Engineer: The target is the RNA-binding protein KhpB N-terminal domain-containing protein from Deltaproteobacteria bacterium.

Target sequence: MWLIEREGKSVDEVIERICKELGRDREELEFEVEEKEGFLGVFGKKVVVRARPRVPKDWELAVLAEELAEKILFWTYPELKVKAMAERSGFLLKVEAEPSAPRPRRDVLEAMRYLVELALSKKARGKRPVRLKFSKKRHVSRETEGVDRE

Starting minibinder: SEEDEEEEEELEEELERLEELRKELKKRGPPGSPVVRAALRLVRRLLRKYMARYEAVRRRRRR

Predicted complex (target, then binder):
């Protein structure tokens, strides 16, 4: 969805005007330019510029995914920890539980995965698949870890 | 207080985000897949929890 459309004689001039009107830096925005000819070629060229927020970079989307997942889980499974990372063609949510944490319901985790996917895909204006990996930390015996103390 | 004011703003932001998610889920249409229904249940539960806390903060601030 485009935020604004303006026209003028110079692409750079129109872009600068749009940035000033929106109060945003040029690098925060994405532009589409359409050139139009004047009638009979006599009136010079005319440009139409459309602007919208740029698509976030993968690291920015990963931050959003992690924040959203943490907030979704906070009220139901506050003992779970979430890390999000970009992959070649999507994102991975790594959900980890301490040994004593209650086991999360699968339908809740799947619902969260879907919500994060939906949020990222909307922000990126394109499908961004999200997959989820759940693991539970094992309690490591002190005897096992302390083998070399003697 | 300043702590209550910050908490109210944070809760407003979270409520807005959750509402946007709810609207997007509804575009997927009923009867929706099982995952869409589970996601809607989760979002509605979260909205109730955040709304209750938001109203509690607002009551404290009106005193």
């Amino acid at each position: 969805m485009w935020l604004i459309e303006r026209e003028g004689k110079s692409v750079d001039e129109v872009i600068e005007r749009i940035c000033k009107e929106l109060g945003r830096d040029r690098e925060e925005l994405e532009f589409e330019v359409e050139e139009k000819e004047g009638f009979l070629g006599v009136f010079g060229k005319k440009v139409v510029v459309r602007a919208r927020p740029r698509v976030p970079k993968d690291w920015e989307l990963a931050v959003l995914a992690e924040e959203l997942a943490e907030k979704i889980l906070f009220w139901t499974y506050p003992e779970l920890k979430v890390k999000a990372m970009a992959e070649r063609s999507g994102f991975l949510l790594k959900v980890e539980a301490e040994p004593s944490a209650p086991r999360p319901r699968r339908d809740v985790l799947e619902a969260m995965r879907y919500l994060v996917e939906l949020a990222l895909s909307k922000k990126a204006r394109g499908k961004r698949p999200v997959r989820l990996k759940f693991s539970k930390k094992r309690h490591v015996s002190r005897e096992t870890e302390g083998v070399d103390r003697e | 207080s300043e702590e209550d004011e910050e908490e109210e703003e944070e809760l407003e932001e979270e409520l807005e985000r959750l509402e946007e998610l709810r609207k997007e889920l509804k575009k997927r249409g009923p009867p929706g897949s099982p995952v869409v229904r589970a996601a809607l249940r989760l979002v509605r539960r979260l909205l109730r929890k955040y709304m209750a806390r938001y109203e509690a903060v607002r009551r404290r601030r009106r005193r």

Analyst: All structures and binding outcomes here are computed, not measured.

Engineer: Binder Lys49, in helix 2, rests against target Trp75. How does binding shift, if at all, with K49R?

Analyst: Predicted binding doesn't appreciably shift, so Lys49 stays. Arginine keeps the Trp75 contact, although binder Leu46 loses its own. Either long, positive side chain seems able to lie against the ring.

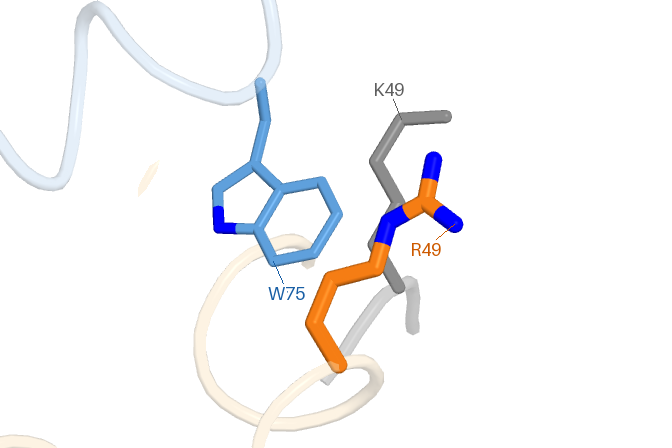
K49R beside target Trp75, with the old side chain gray, the new one orange and target residues blue. Dashes in these pictures mark polar contacts in a single prediction; some don't hold up in repeat predictions, and the text doesn't count them.

Engineer: Binder Ala38, in helix 2, only grazes target Asp107 and Ala111. Would A38T strengthen the grip?

Analyst: Yes, it strengthens predicted binding and is carried forward. Threonine settles against Ala111, probably filling space that alanine leaves open. Binder Arg45 also gains a hydrogen bond to target Thr76, and binder Leu46 reaches target Lys71.

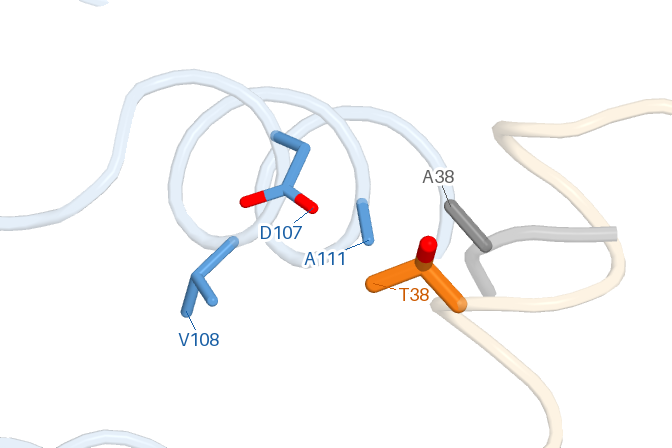
A38T with target Asp107, Val108 and Ala111.

Engineer: Binder Leu46, in helix 2, touches target Lys71, Ile72 and Trp75. How does L46F affect the thermodynamic favourability of binding?

Analyst: It goes down sharply in the prediction. Phenylalanine keeps only Ile72 and Trp75, binder Leu42 loses target Ile72 and Ala111, and binder Arg41 approaches the like-charged target Arg105. The bulky ring may push the neighbouring packing out of place.

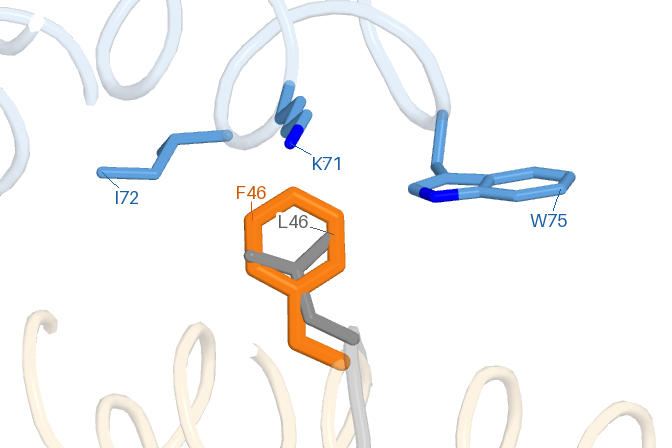
L46F with target Lys71, Ile72 and Trp75.

Engineer: Binder Tyr50, in helix 2, lies against target Lys71. Does Y50R outperform the best design so far?

Analyst: No, they are predicted to perform alike, and the mutation is set aside. Arginine trades that packing for a positive charge near Lys71, which suggests the tyrosine contributes little and the repulsion is mild.

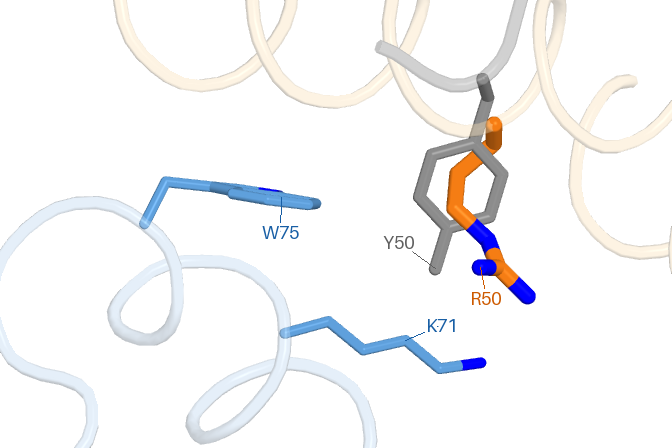
Y50R with target Lys71 and Trp75.

Engineer: In binder helix 2, Val35 touches target Glu110 and Tyr114, Ala39 touches target Leu115, Arg41 has no steady partner, and Leu46 meets target Lys71, Ile72 and Trp75. Would V35E/A39I/R41N/L46Q bind better or worse than the best design so far?

Analyst: Far worse, by prediction, with no reliable pose to show new contacts. A negative charge near Glu110, crowding at Leu115 or a polar replacement for leucine could each contribute.

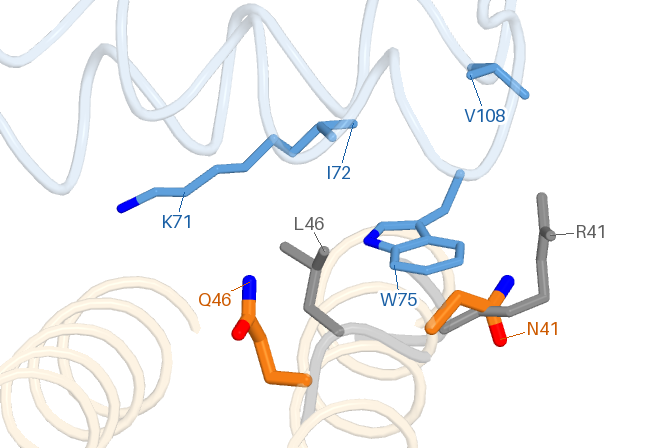
L46Q and R41N laid onto the earlier design's pose, with target Lys71, Ile72, Trp75 and Val108.

Engineer: Binder Arg28, in helix 1, brushes target Tyr114 and Leu118. In helix 2, Val35 meets target Glu110 and Tyr114, Leu42 nestles among target Ile72, Val108, Ala111 and Leu115, and Arg45 hydrogen-bonds to target Thr76. Does R28L/V35W/L42V/R45L bind less or more avidly?

Analyst: Much less avidly, as modelled, and its placement is uncertain. Valine shortens a central hydrophobic side chain and leucine cannot make Arg45's hydrogen bond, but no single mutation can be blamed.

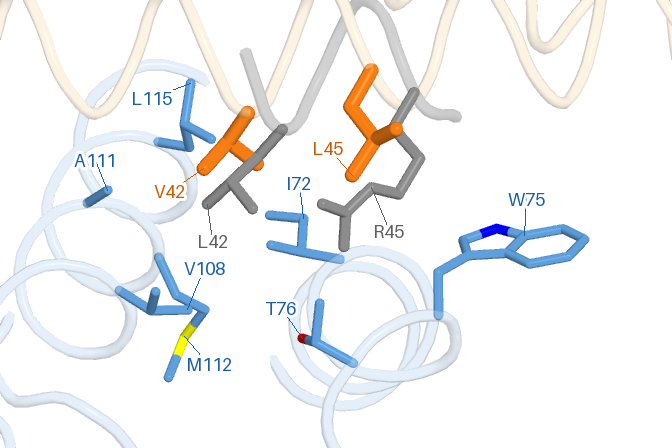
L42V and R45L with target Ile72, Trp75, Thr76, Val108, Ala111 and Leu115.

Engineer: Binder Glu10, in helix 1, has no lasting target contact. Does binding shift with E10Q?

Analyst: Computed binding stays about level, so Glu10 remains. Glutamine finds no partner either, which may explain why removing the charge matters little. Binder Glu20 gains contact with target Lys122, without evident benefit.

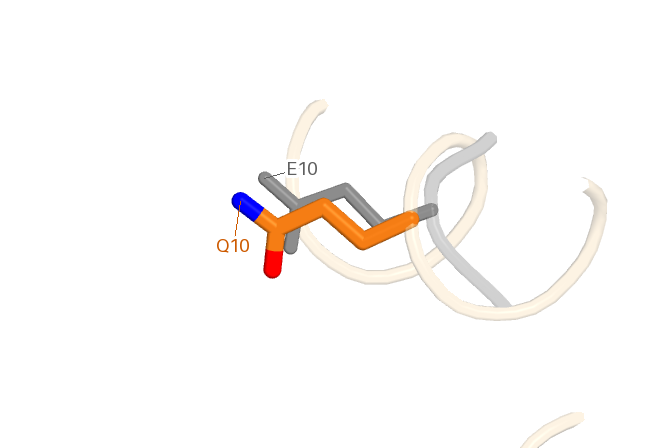
E10Q, with no target residue close enough to draw.

Engineer: Would R45H, replacing the binder's hydrogen-bond donor to target Thr76, strengthen the grip?

Analyst: No, it weakens the predicted grip. Histidine loses that bond and only skims target Trp75, probably because it lacks arginine's reach. Binder Leu21 also loses target Leu118, and binder Leu42 loses target Ile72.

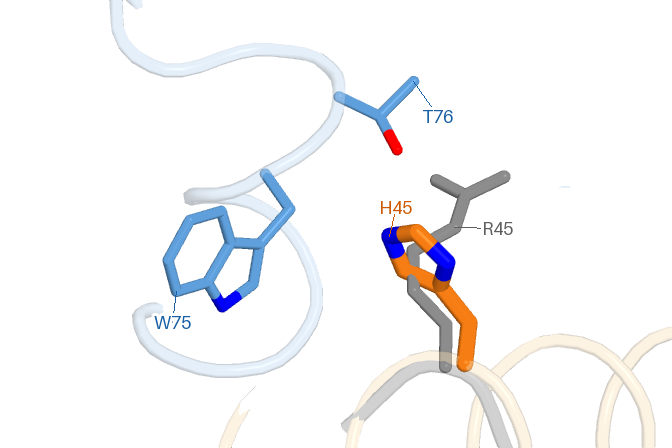
R45H with target Trp75 and Thr76.

Engineer: V35Y/L42S/V43R/R45H changes binder helix 2 at Val35, beside target Glu110 and Tyr114, at Leu42 and Val43, which share target Leu115, and at Arg45, bonded to target Thr76. How is the favourability of binding affected?

Analyst: It is predicted to drop steeply, leaving no dependable pose. R45H is already unfavourable alone, and putting serine and arginine against a hydrophobic surface plausibly adds to the cost.

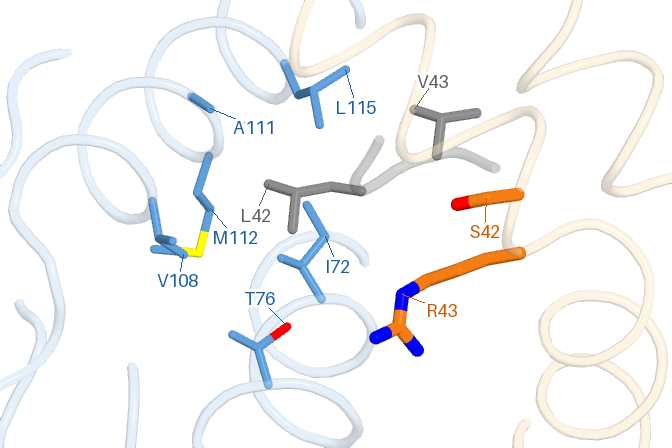
L42S and V43R laid onto the earlier design's pose, with target Ile72, Val108, Ala111 and Leu115.

Engineer: Binder Leu25, in helix 1, sits against target Tyr114, Leu115 and Leu118. Binder Arg28 grazes that patch, Val35 meets its Tyr114, and Lys49 lies on target Trp75. Does L25K/R28Q/V35Y/K49R outperform the best design so far?

Analyst: No, it is expected to underperform badly, and no trustworthy pose emerges. K49R is tolerated earlier, so suspicion falls on the others. Burying lysine's charge in the hydrophobic patch is one possible cause, and crowding by tyrosine is another.

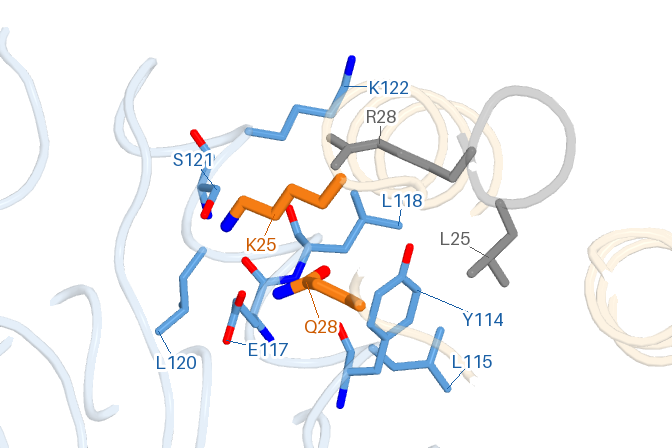
L25K and R28Q laid onto the earlier design's pose, with target Tyr114, Leu115 and Leu118.

Engineer: In binder helix 1, Glu20 lightly touches target Lys122, and Arg28 skims target Tyr114 and Leu118. In helix 2, Thr38 and Leu42 share target Ala111. Would E20Y/R28V/T38I/L42S bind better or worse?

Analyst: Far worse in the prediction, with its position unresolved. Every variant replacing Leu42 fares this way, suggesting its hydrophobic bulk matters, although it never changes alone.

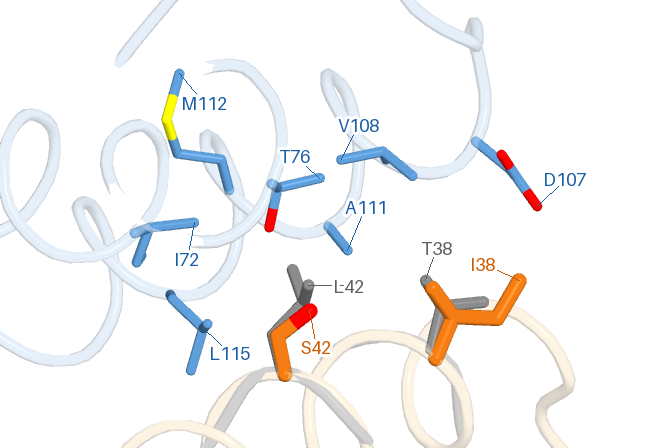
L42S and T38I laid onto the earlier design's pose, with target Ile72, Asp107, Val108, Ala111 and Leu115.

Engineer: Binder Glu14 and Glu24, in helix 1, form salt bridges with target Lys71 and Lys122 respectively. Binder Val43 touches target Leu115, and Arg45 bonds to target Thr76. Does E14K/E24P/V43A/R45N bind less or more avidly?

Analyst: Far less avidly, by prediction, with no clear bound arrangement. Lysine could repel Lys71, proline could disrupt the helix, and both helix 2 side chains lose reach. These effects cannot be separated.

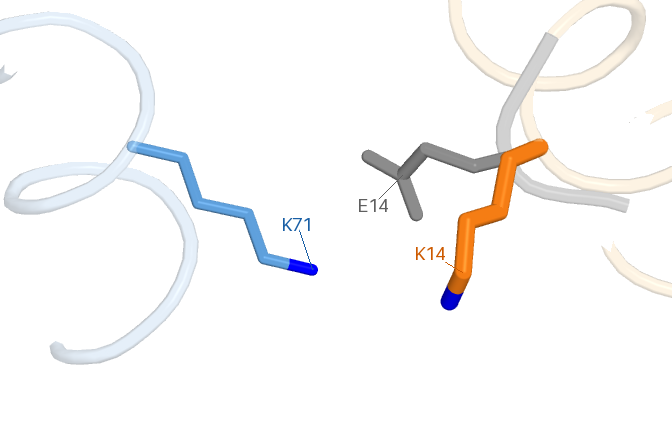
E14K with target Lys71.

Engineer: Binder Glu24 lies against target Leu118 as well as pairing with Lys122. How does binding shift with E24F alone?

Analyst: Predicted binding shifts far downward. Phenylalanine keeps Leu118 but loses both the packing and the salt bridge with Lys122. A large nonpolar ring may be a poor fit at this charged edge.

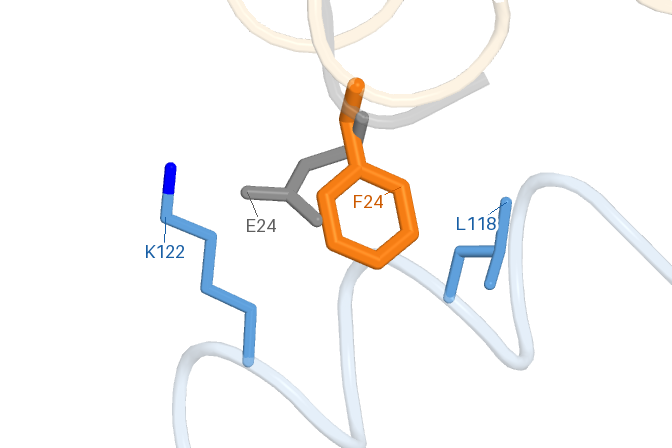
E24F with target Leu118 and Lys122.

Engineer: Binder Glu9, in helix 1, has no steady target partner. Would E9R strengthen the grip?

Analyst: No, modelled binding stays roughly where it is, and the variant is not adopted. Arginine also makes no lasting contact, so the charge reversal probably lies too far away to matter.

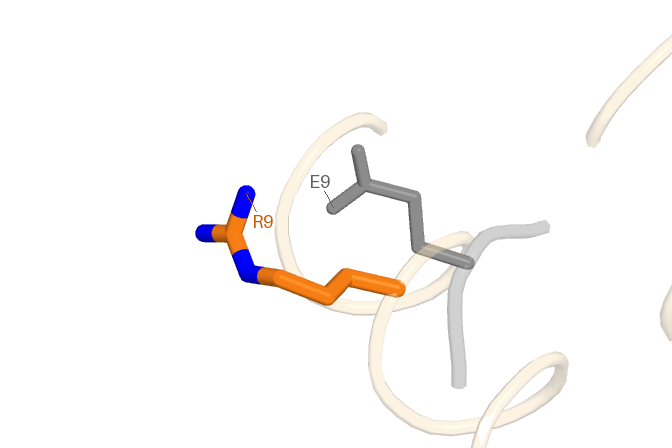
E9R, with no target residue near enough to show.

Engineer: Binder Arg17, in helix 1, sits near the like-charged target Lys71, which binder Tyr50 touches. Binder Glu20 grazes target Lys122, and Glu9 has no partner. How does E9R/R17L/E20A/Y50R affect the favourability of binding?

Analyst: It goes up in the prediction, making this the best design so far. Binder Leu17 now meets target Ala119 and Lys123, and Ala20 rests on target Lys122. Binder Arg9 stays free, while Arg50 sits near Lys71. Elsewhere, binder Arg28 gains a hydrogen bond to target Tyr114, while Glu24 loses target Leu118 and Leu25 loses target Leu115.

E9R and Y50R each change little alone, which points to R17L, E20A or the combination. Exchanging a repulsive charge for nonpolar packing is a plausible reason, since lysine's long carbon chain offers hydrophobic surface too.

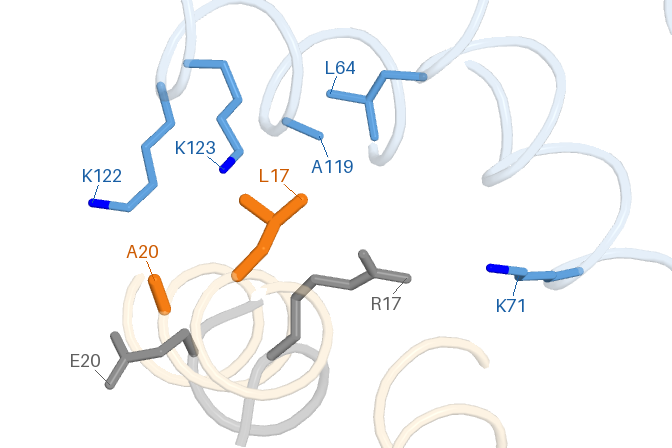
R17L and E20A with target Leu64, Lys71, Ala119, Lys122 and Lys123.

Engineer: In this design, binder Glu24 no longer holds a steady target contact. Does E24D outperform the best design so far?

Analyst: No, their computed binding is alike, so Glu24 stays. Aspartate touches target Lys122 and forms a salt bridge, yet brings no clear gain. The bridge seems dispensable here, so its loss may not fully explain the phenylalanine result.

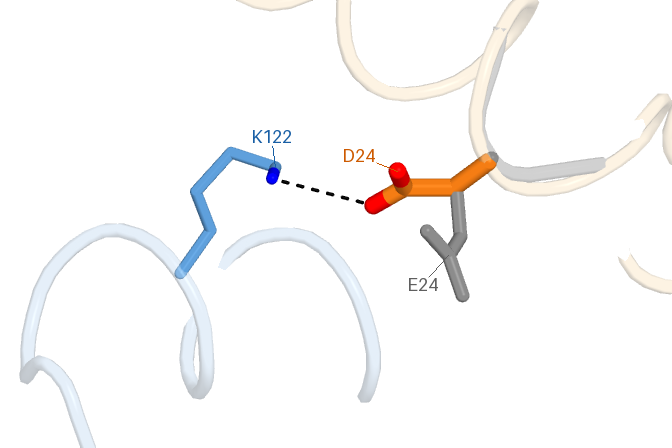
E24D with target Lys122.

Engineer: Binder Arg9 still has no stable target contact. Would R9Q bind better or worse?

Analyst: Neither, as predicted binding is about the same, and Arg9 is kept. Glutamine is also unpartnered, consistent with a position indifferent to negative, positive or neutral polar side chains.

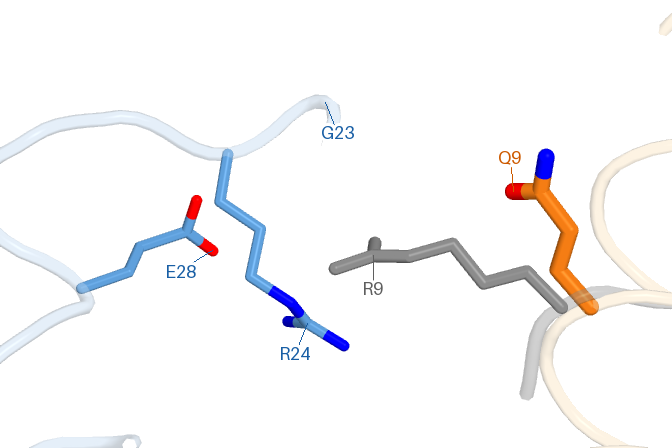
R9Q with target Gly23, Arg24 and Glu28.

Engineer: Which design is best overall?

Analyst: The one carrying E9R/R17L/E20A/A38T/Y50R. It is predicted to bind far better than the start, with a confidently modelled interface.

Final sequence: SEEDEEEERELEEELELLEALRKELKKRGPPGSPVVRTALRLVRRLLRKRMARYEAVRRRRRR

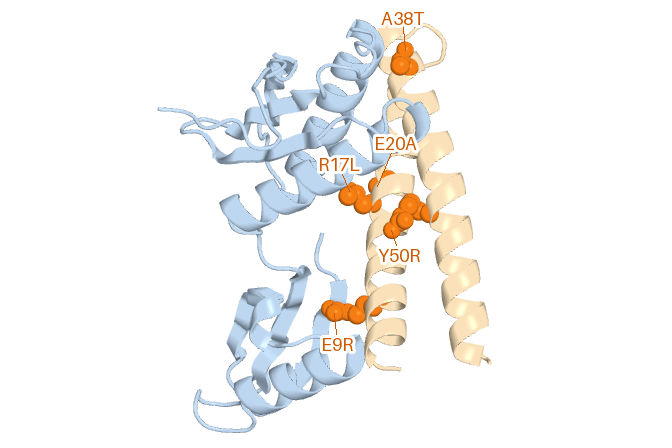
The whole final complex, with the target pale blue, the binder pale orange and side chains that differ from the start as orange spheres.

Engineer: What does this target want from a binder?

Analyst: The predictions favour a closely fitted, mostly aliphatic face across both helices. From helix 1, binder Leu17, Ala20, Leu21 and Leu25 cover target Tyr114, Leu118, Ala119, Lys122 and Lys123. From helix 2, binder Val35 and Val36 meet target Tyr114, while Thr38, Ala39, Leu42 and Leu46 cover target Ile72, Ala111 and Leu115.

Around that face, they favour polar side chains with reach. Binder Arg45 bonds to target Thr76, and lysine or arginine at binder position 49 lies on target Trp75. Binder Glu13, Glu14 and Arg28 pair with target Arg24, Lys71 and Tyr114 respectively, though their separate contributions are unknown.

The predictions argue against phenylalanine at binder positions 24 and 46 and histidine at 45. Less directly, because those mutations come in groups, they argue against shrinking Leu42 or putting charges into the hydrophobic face.